# Tuning a minibinder for cob(I)yrinic acid a,c-diamide adenosyltransferase

Our target was a bacterial cob(I)yrinic acid a,c-diamide adenosyltransferase.

Target sequence: MKHRGIILIFTGNGKGKTTAAVGCSARMLGWRKRVVYCTFFKNSLSGEIKILKKMDGCKLYMFCCKYPTFSGKNINRKEFEKFFNVEWNNFLKQFRKIKSCDLLVMDEILIAIRDNLIKESDLFSFIKQAQKQMPGMNIILTGRGRAKTIFEIADIITEMRCIKHPYPYIKASKGIEY

Starting binder: GLSAAEFRRRFAELRRRLKKGDEEAADEAAELYQEAADNGFLESSAETIQAMKQNIKLAELFVEKAENILESQ

In silico complex, binder last:
């Protein structure tokens, strides 16, 4: 009988959530395991995307829209919700076709839950279906926000706390922050 | 076939037209999106193409996504 994979959450207001998920992905790929990496609300310019795209065994799904402020754009909340739902449903359809995955990363998904772009019950249902489809698959969820039901089924929750930050004294830099 | 840079340039022009309310740009953007997908630069679906044709603001969002993906080439 095969054991269930681990559900791991990286959360909190500190730096390190995405970096940890990328590190876990690199470890899986180093053992020739298969990774599906979903990135939410991130544009194509961050350094980890450039590497993940090149790695054999890594399938990258980019929900490539920086999270809108809904100011300065002529696009309202309802239109963004429709866009996000089309993208989410496209991902679900593509994921059902995947025959083998050892690690699923959903980077920044907890922000989508916090802001009601995805219902927590819908993410819960997806996780259960994904574990049934691939019982040994590990799952990493990241982001700021609370997801009570999702937190309850997680095996490991790690909170990244910001103890000290140089803002506004030091500007963002390549490699550290993007 | 067109290069990633040429697709990105064409999407940028269509996004400018979409921002101005040019309804014909939405159909053109959906066609270009499918062409880019046929050439292996993007993933596409009937749902994506339909959304772009039905709503000019959705077309703008998908064009922005396409530009971001193509820039990362």
């Amino acid at each position: 009988m095969k054991h269930r994979g681990i559900i791991l959450i990286f959360t909190g207001n500190g730096k390190g959530k995405t970096t940890a998920a990328v590190g876990c992905s690199a470890r899986m790929l180093g053992w020739r395991k298969r990774v599906v990496y979903c990135t939410f609300f991130k544009n194509s310019l961050s350094g980890e995307i450039k590497i993940l795209k090149k790695m054999d065994g890594c399938k990258l799904y980019m929900f490539c829209c920086k999270y809108p402020t809904f100011s300065g754009k002529n696009i309202n909340r309802k239109e963004f919700e429709k866009f996000f739902n089309v993208e989410w449903n496209n991902f679900l359809k593509q994921f059902r076709k995947i025959k083998s995955c050892d690690l699923l990363v959903m980077d920044e998904i907890l922000i989508a839950i916090r802001d009601n772009l995805i219902k927590e019950s819908d993410l819960f249902s997806f996780i259960k279906q994904a574990q049934k489809q691939m019982p040994g698959m590990n799952i990493i969820l990241t982001g700021r926000g609370r997801a009570k039901t999702i937190f309850e089924i997680a095996d490991i929750i790690t909170e990244m706390r910001c103890i000290k930050h140089p803002y506004p004294y030091i500007k963002a830099s390549k490699g550290i922050e993007y | 076939g067109l290069s990633a840079a040429e697709f990105r340039r064409r999407f940028a022009e269509l996004r400018r037209r979409l921002k101005k309310g040019d309804e014909e740009a939405a159909d053109e953007a959906a066609e270009l999106y499918q062409e880019a997908a046929d050439n292996g630069f993007l993933e596409s679906s009937a749902e994506t193409i339909q959304a772009m044709k039905q709503n000019i603001k959705l077309a703008e969002l998908f064009v922005e996504k396409a530009e971001n993906i193509l820039e990362s080439q």

Every structure, and every verdict on binding, was computed rather than measured.

## 1. L61I and S72R

Benchmarked against the running best, our starting design, the L61I/S72R variant ranked far lower for predicted binding. In the binder's fourth helix, L61 had rested against target I75 and F83, while S72 hydrogen-bonded to target K53. Isoleucine's branching may have fitted poorly, or arginine may have been repelled by that lysine. No reliable bound structure emerged to tell us.

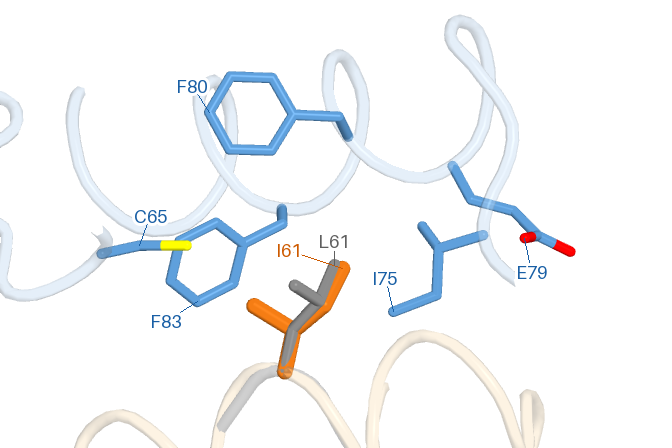
L61I overlaid on the earlier pose near target I75, F80 and F83, with the old side chain gray, the new one orange and target residues blue. Only one of the repeated predictions is pictured each time, with dashes for its possible hydrogen bonds; only those that persist from model to model count as bonds in the text.

## 2. K65A and N68K

When we assessed K65A with N68K, the variant was predicted to bind less strongly than the running best. Binder K65 had formed a salt bridge with target E87, which alanine cannot do. Binder N68 had hydrogen-bonded to target S44 through its backbone. Losing the charge pair was a plausible cause, but the new pose was uncertain.

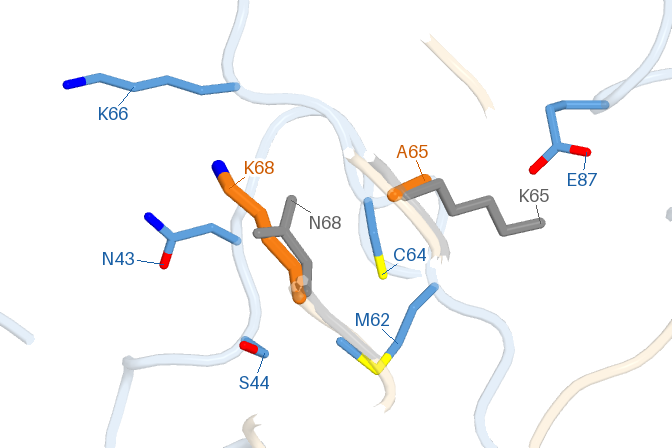
K65A and N68K overlaid on the earlier pose near target S44, K66 and E87.

## 3. N55Q and E60Q

With N55Q and E60Q in place, the modelled target was engaged far worse than by the running best. Binder N55, in a loop, had only grazed target E79, and binder E60 had leaned on target I75. These were mild changes, one adding length and one removing charge. With no dependable pose, the contacts left the drop unexplained.

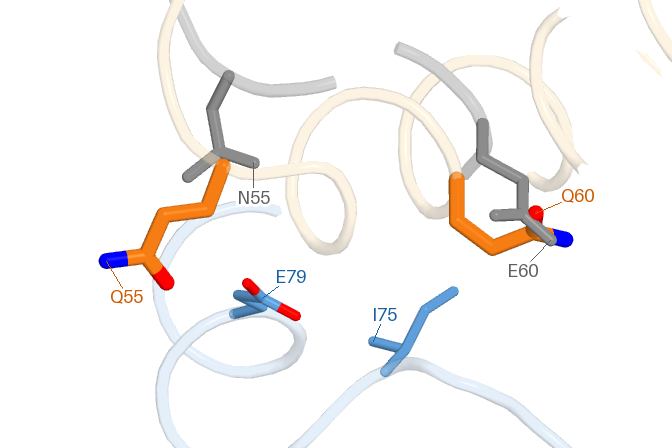
E60Q and N55Q overlaid on the earlier pose beside target I75 and E79.

## 4. S45L and E60D

Basically, S45L and E60D pushed predicted binding sharply downward. Leucine removed the hydroxyl of binder loop residue S45, which had hydrogen-bonded to target N90. Aspartate shortened the side chain that had reached target I75. Either could have mattered, and the variant could not be placed with confidence.

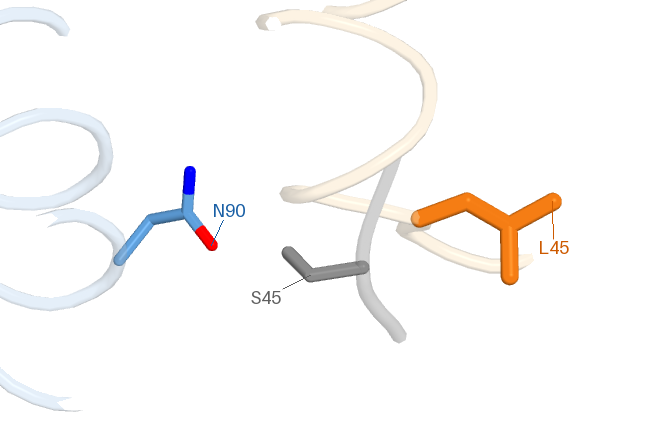
S45L shown with target N90.

## 5. L61W and F62I

The L61W and F62I changes hurt predicted binding badly. Both original residues had touched target F83, and binder F62 also lay against target V86 and E87. The replacements were still hydrophobic, so I suspected shape: tryptophan is much bulkier, and isoleucine lacks a flat ring. The pose was too doubtful to check that.

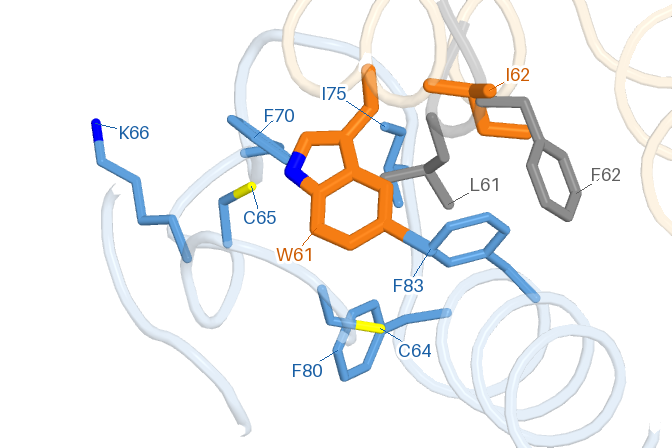
L61W and F62I near target I75, F80 and F83.

## 6. T48I and F62I

Following T48I and F62I, the complex was predicted to be less stable. Binder T48, in the third helix, had supplied another hydrogen bond to target N90, and isoleucine has no hydroxyl to offer. The ring beside target F83 was gone again, too. Both were plausible costs, though no trustworthy pose appeared.

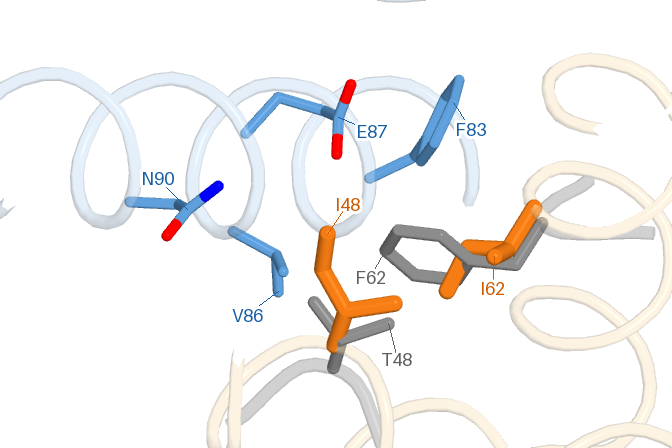
F62I and T48I with target F83, V86, E87 and N90.

## 7. L58S and Q73H

Against the running best, the L58S/Q73H variant ranked far lower for computed binding. Binder L58 had nestled against target E79, K82 and F83, whereas the terminal Q73 merely brushed target K53. Shrinking leucine to a polar serine seemed the likelier problem, but the binder's placement was unresolved.

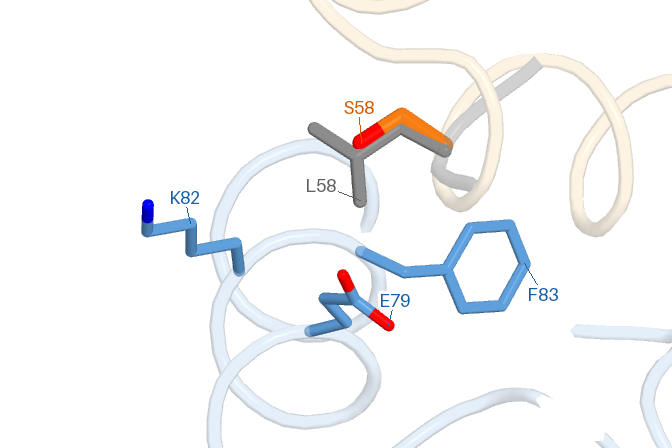
L58S overlaid on the earlier pose beside target E79, K82 and F83.

## 8. A51K and E64V

The variant carrying A51K and E64V was expected to bind much less strongly than the running best. Binder A51 had sat at the edge of target V86, where a long, charged lysine might be awkward. Valine, which favors helices less than glutamate does, could not keep binder E64's salt bridge to target K73. No credible pose separated these possibilities.

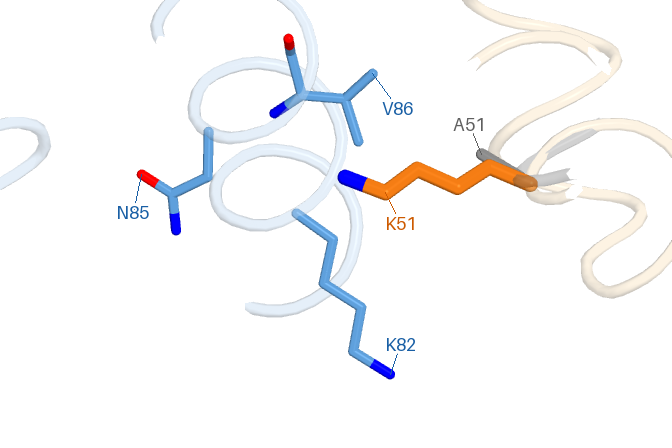
A51K overlaid on the earlier pose near target K82, N85 and V86.

## 9. L58A and L61N

With L58A and L61N, predicted engagement of the target was far poorer than with the running best. Both binder leucines had pressed against target F83. One became small and the other polar, probably leaving that ring poorly covered, although the model gave no firm pose.

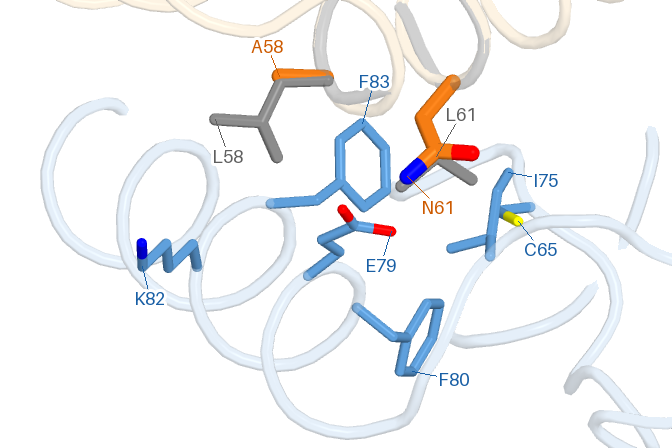
L61N and L58A overlaid on the earlier pose around target I75, K82 and F83.

## 10. E60F and L61K

In short, E60F and L61K drove computed binding steeply down. Both binder positions had touched target I75. Lysine could have put a charge against the greasy I75 and F83 surface, but the pose was again unreliable. Every replacement for L61 had now lost, always alongside another change, which suggested a need for leucine's particular shape without proving it.

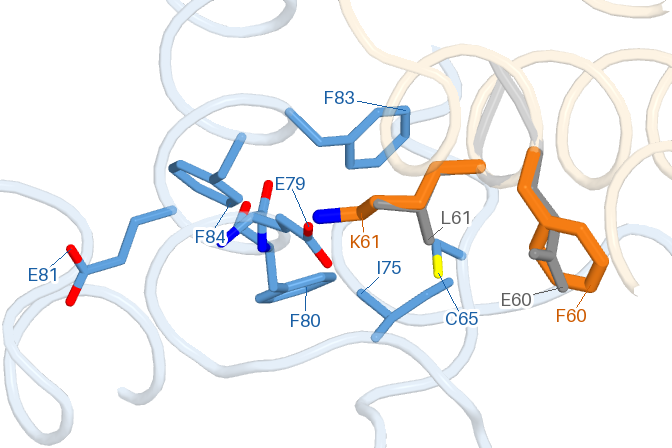
L61K and E60F overlaid on the earlier pose near target I75, F80 and F83.

## 11. F62V and E64I

The F62V and E64I changes greatly hurt predicted binding. The binder gave up both its ring against target F83, V86 and E87 and its acidic partner for target K73. Two beta-branched residues might also have strained the fourth helix. Without a convincing pose, those remained guesses, and the starting design was still the running best.

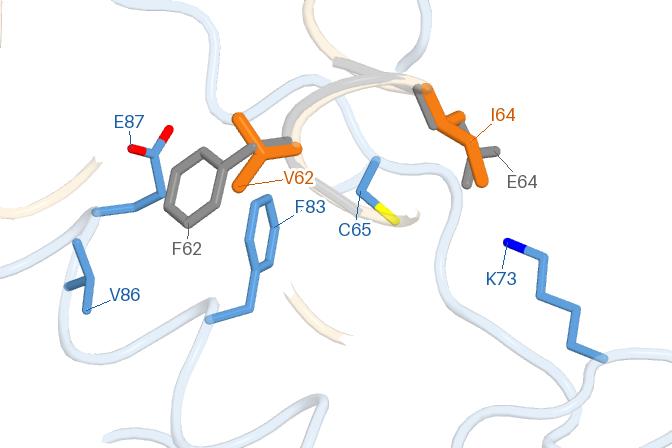
F62V and E64I overlaid on the earlier pose near target K73, F83, V86 and E87.

## 12. E47A and S72Y

Following E47A and S72Y, the modelled complex was far more stable, and we carried both forward. Where binder S72 had hydrogen-bonded to target K53, tyrosine settled against target S44, I49, K50, K53 and M62. It also hydrogen-bonded to the backbone of target S44 and S46. Tyrosine suits such a mixed site: its ring can lie along hydrophobic groups and lysine stems while its hydroxyl reaches the backbone.

Meanwhile, binder A47 only skimmed target V86 and N90, giving up the salt bridge to target K93. The bridge from binder E64 to target K73 vanished too. I therefore inferred that tyrosine drove the gain, although it was never tested alone.

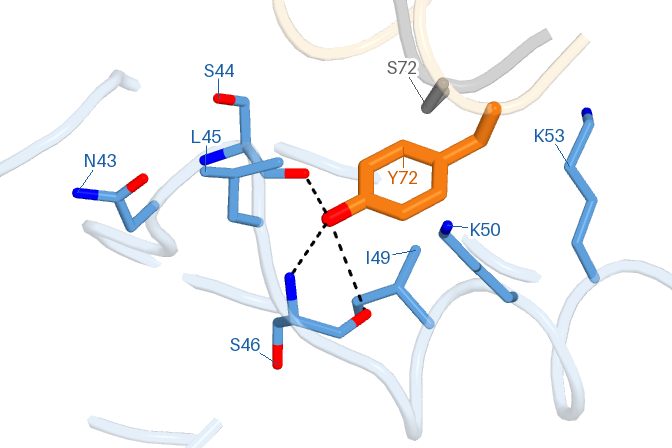
S72Y among target S44, S46, I49, K50 and K53.

## 13. L18R and K57Y

Benchmarked against the new running best, the L18R/K57Y variant ranked far lower for predicted binding. Binder K57 had hydrogen-bonded to the backbone of target N74 and lain along N74, I75 and E79, where a flexible, positive side chain plausibly suited the nearby acid. Binder L18, in the first helix, had no lasting target contact, though arginine there might have disturbed the fold. No clear pose settled the question.

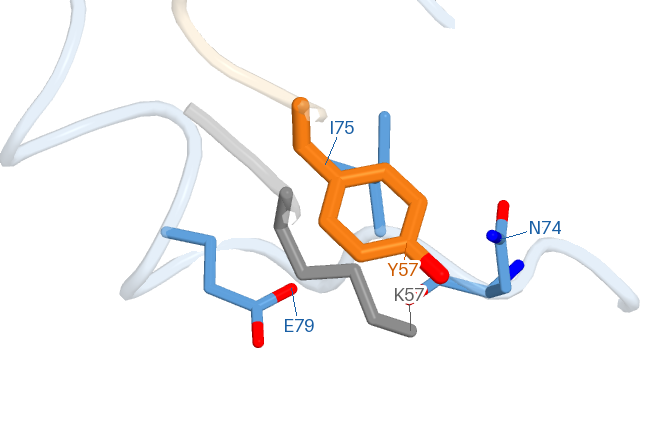
K57Y overlaid on the earlier pose beside target N74, I75 and E79.

## 14. E64F and Y72Q

With E64F and Y72Q, the variant was predicted to bind far less strongly than the running best. Binder position 64 touched target C65 both before and after. Glutamine at 72 hydrogen-bonded to target S44 and K53 and still touched I49, but lost target S46, K50 and M62. That pointed to the value of tyrosine's broad ring, though E64F may have contributed.

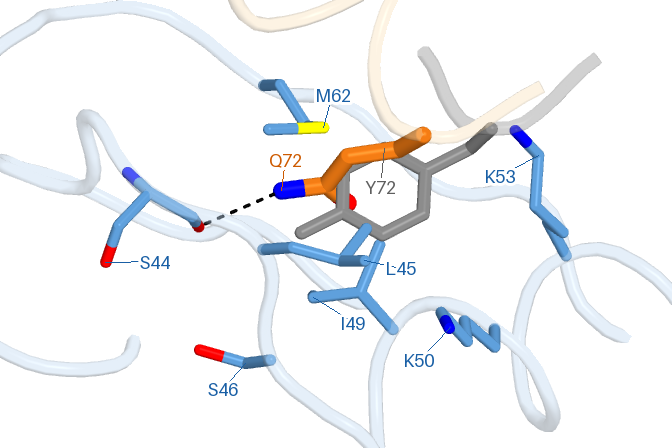
Y72Q among target S44, S46, I49, K50, K53 and M62.

## 15. D27K and E43L

With D27K and E43L in place, the target was predicted to be engaged better than by the running best, and we kept both. In the binder's loop, E43 had by then only brushed target Q94. Leucine rested against both Q94 and Y61, a natural match for that aromatic ring, and binder N68 gained contact with target N43. Binder position 27, in the second helix, made no persistent target contact either way. Leucine thus seemed the likelier contributor, though I could not exclude an effect of the charge reversal.

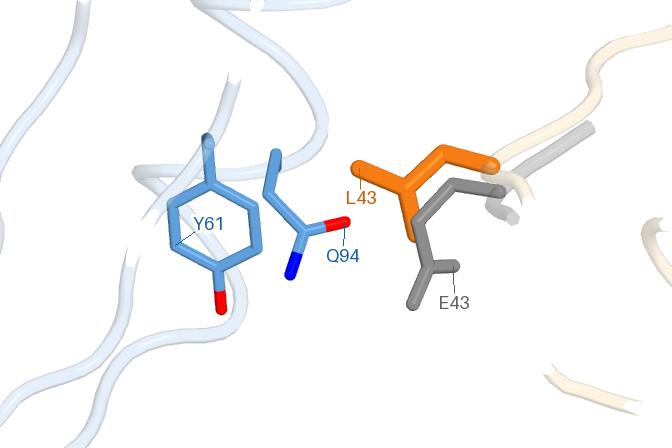
E43L beside target Y61 and Q94.

## What the target wants

The best design overall carried D27K, E43L, E47A and S72Y. It ranked far above the start for predicted binding, with a confidently modelled interface.

Final binder: GLSAAEFRRRFAELRRRLKKGDEEAAKEAAELYQEAADNGFLLSSAATIQAMKQNIKLAELFVEKAENILEYQ

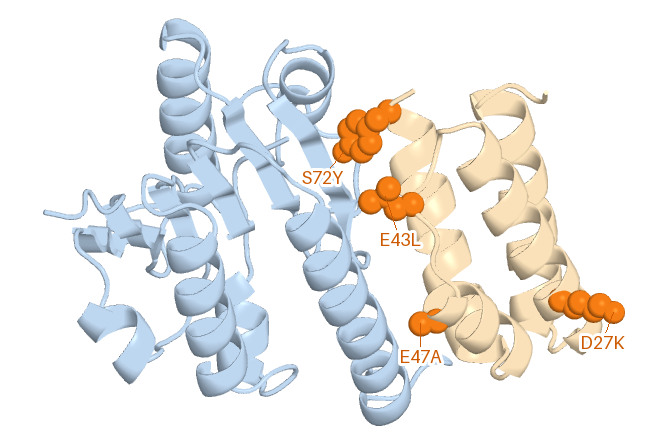
The final complex, with the target pale blue, the binder pale orange and side chains that differ from the start as orange spheres.

Because changes came in pairs, each preference here is an inference. The predictions favored a hydrophobic center of binder L58, L61 and F62 around target F83. Around it, they favored keeping binder K57 near target E79, E60 against target I75, K65 paired with target E87, and the S45 and T48 hydroxyls at target N90.

At the edges, they favored broader packing: tyrosine at binder position 72, between the target's S44–S46 loop and I49, K50, K53 and M62, and leucine at 43 against target Y61. The salt bridges to target K73 and K93 appeared dispensable.

They argued against shrinking, reshaping or adding polarity to the hydrophobic center, removing the partners of target N90, and putting arginine or glutamine at binder position 72.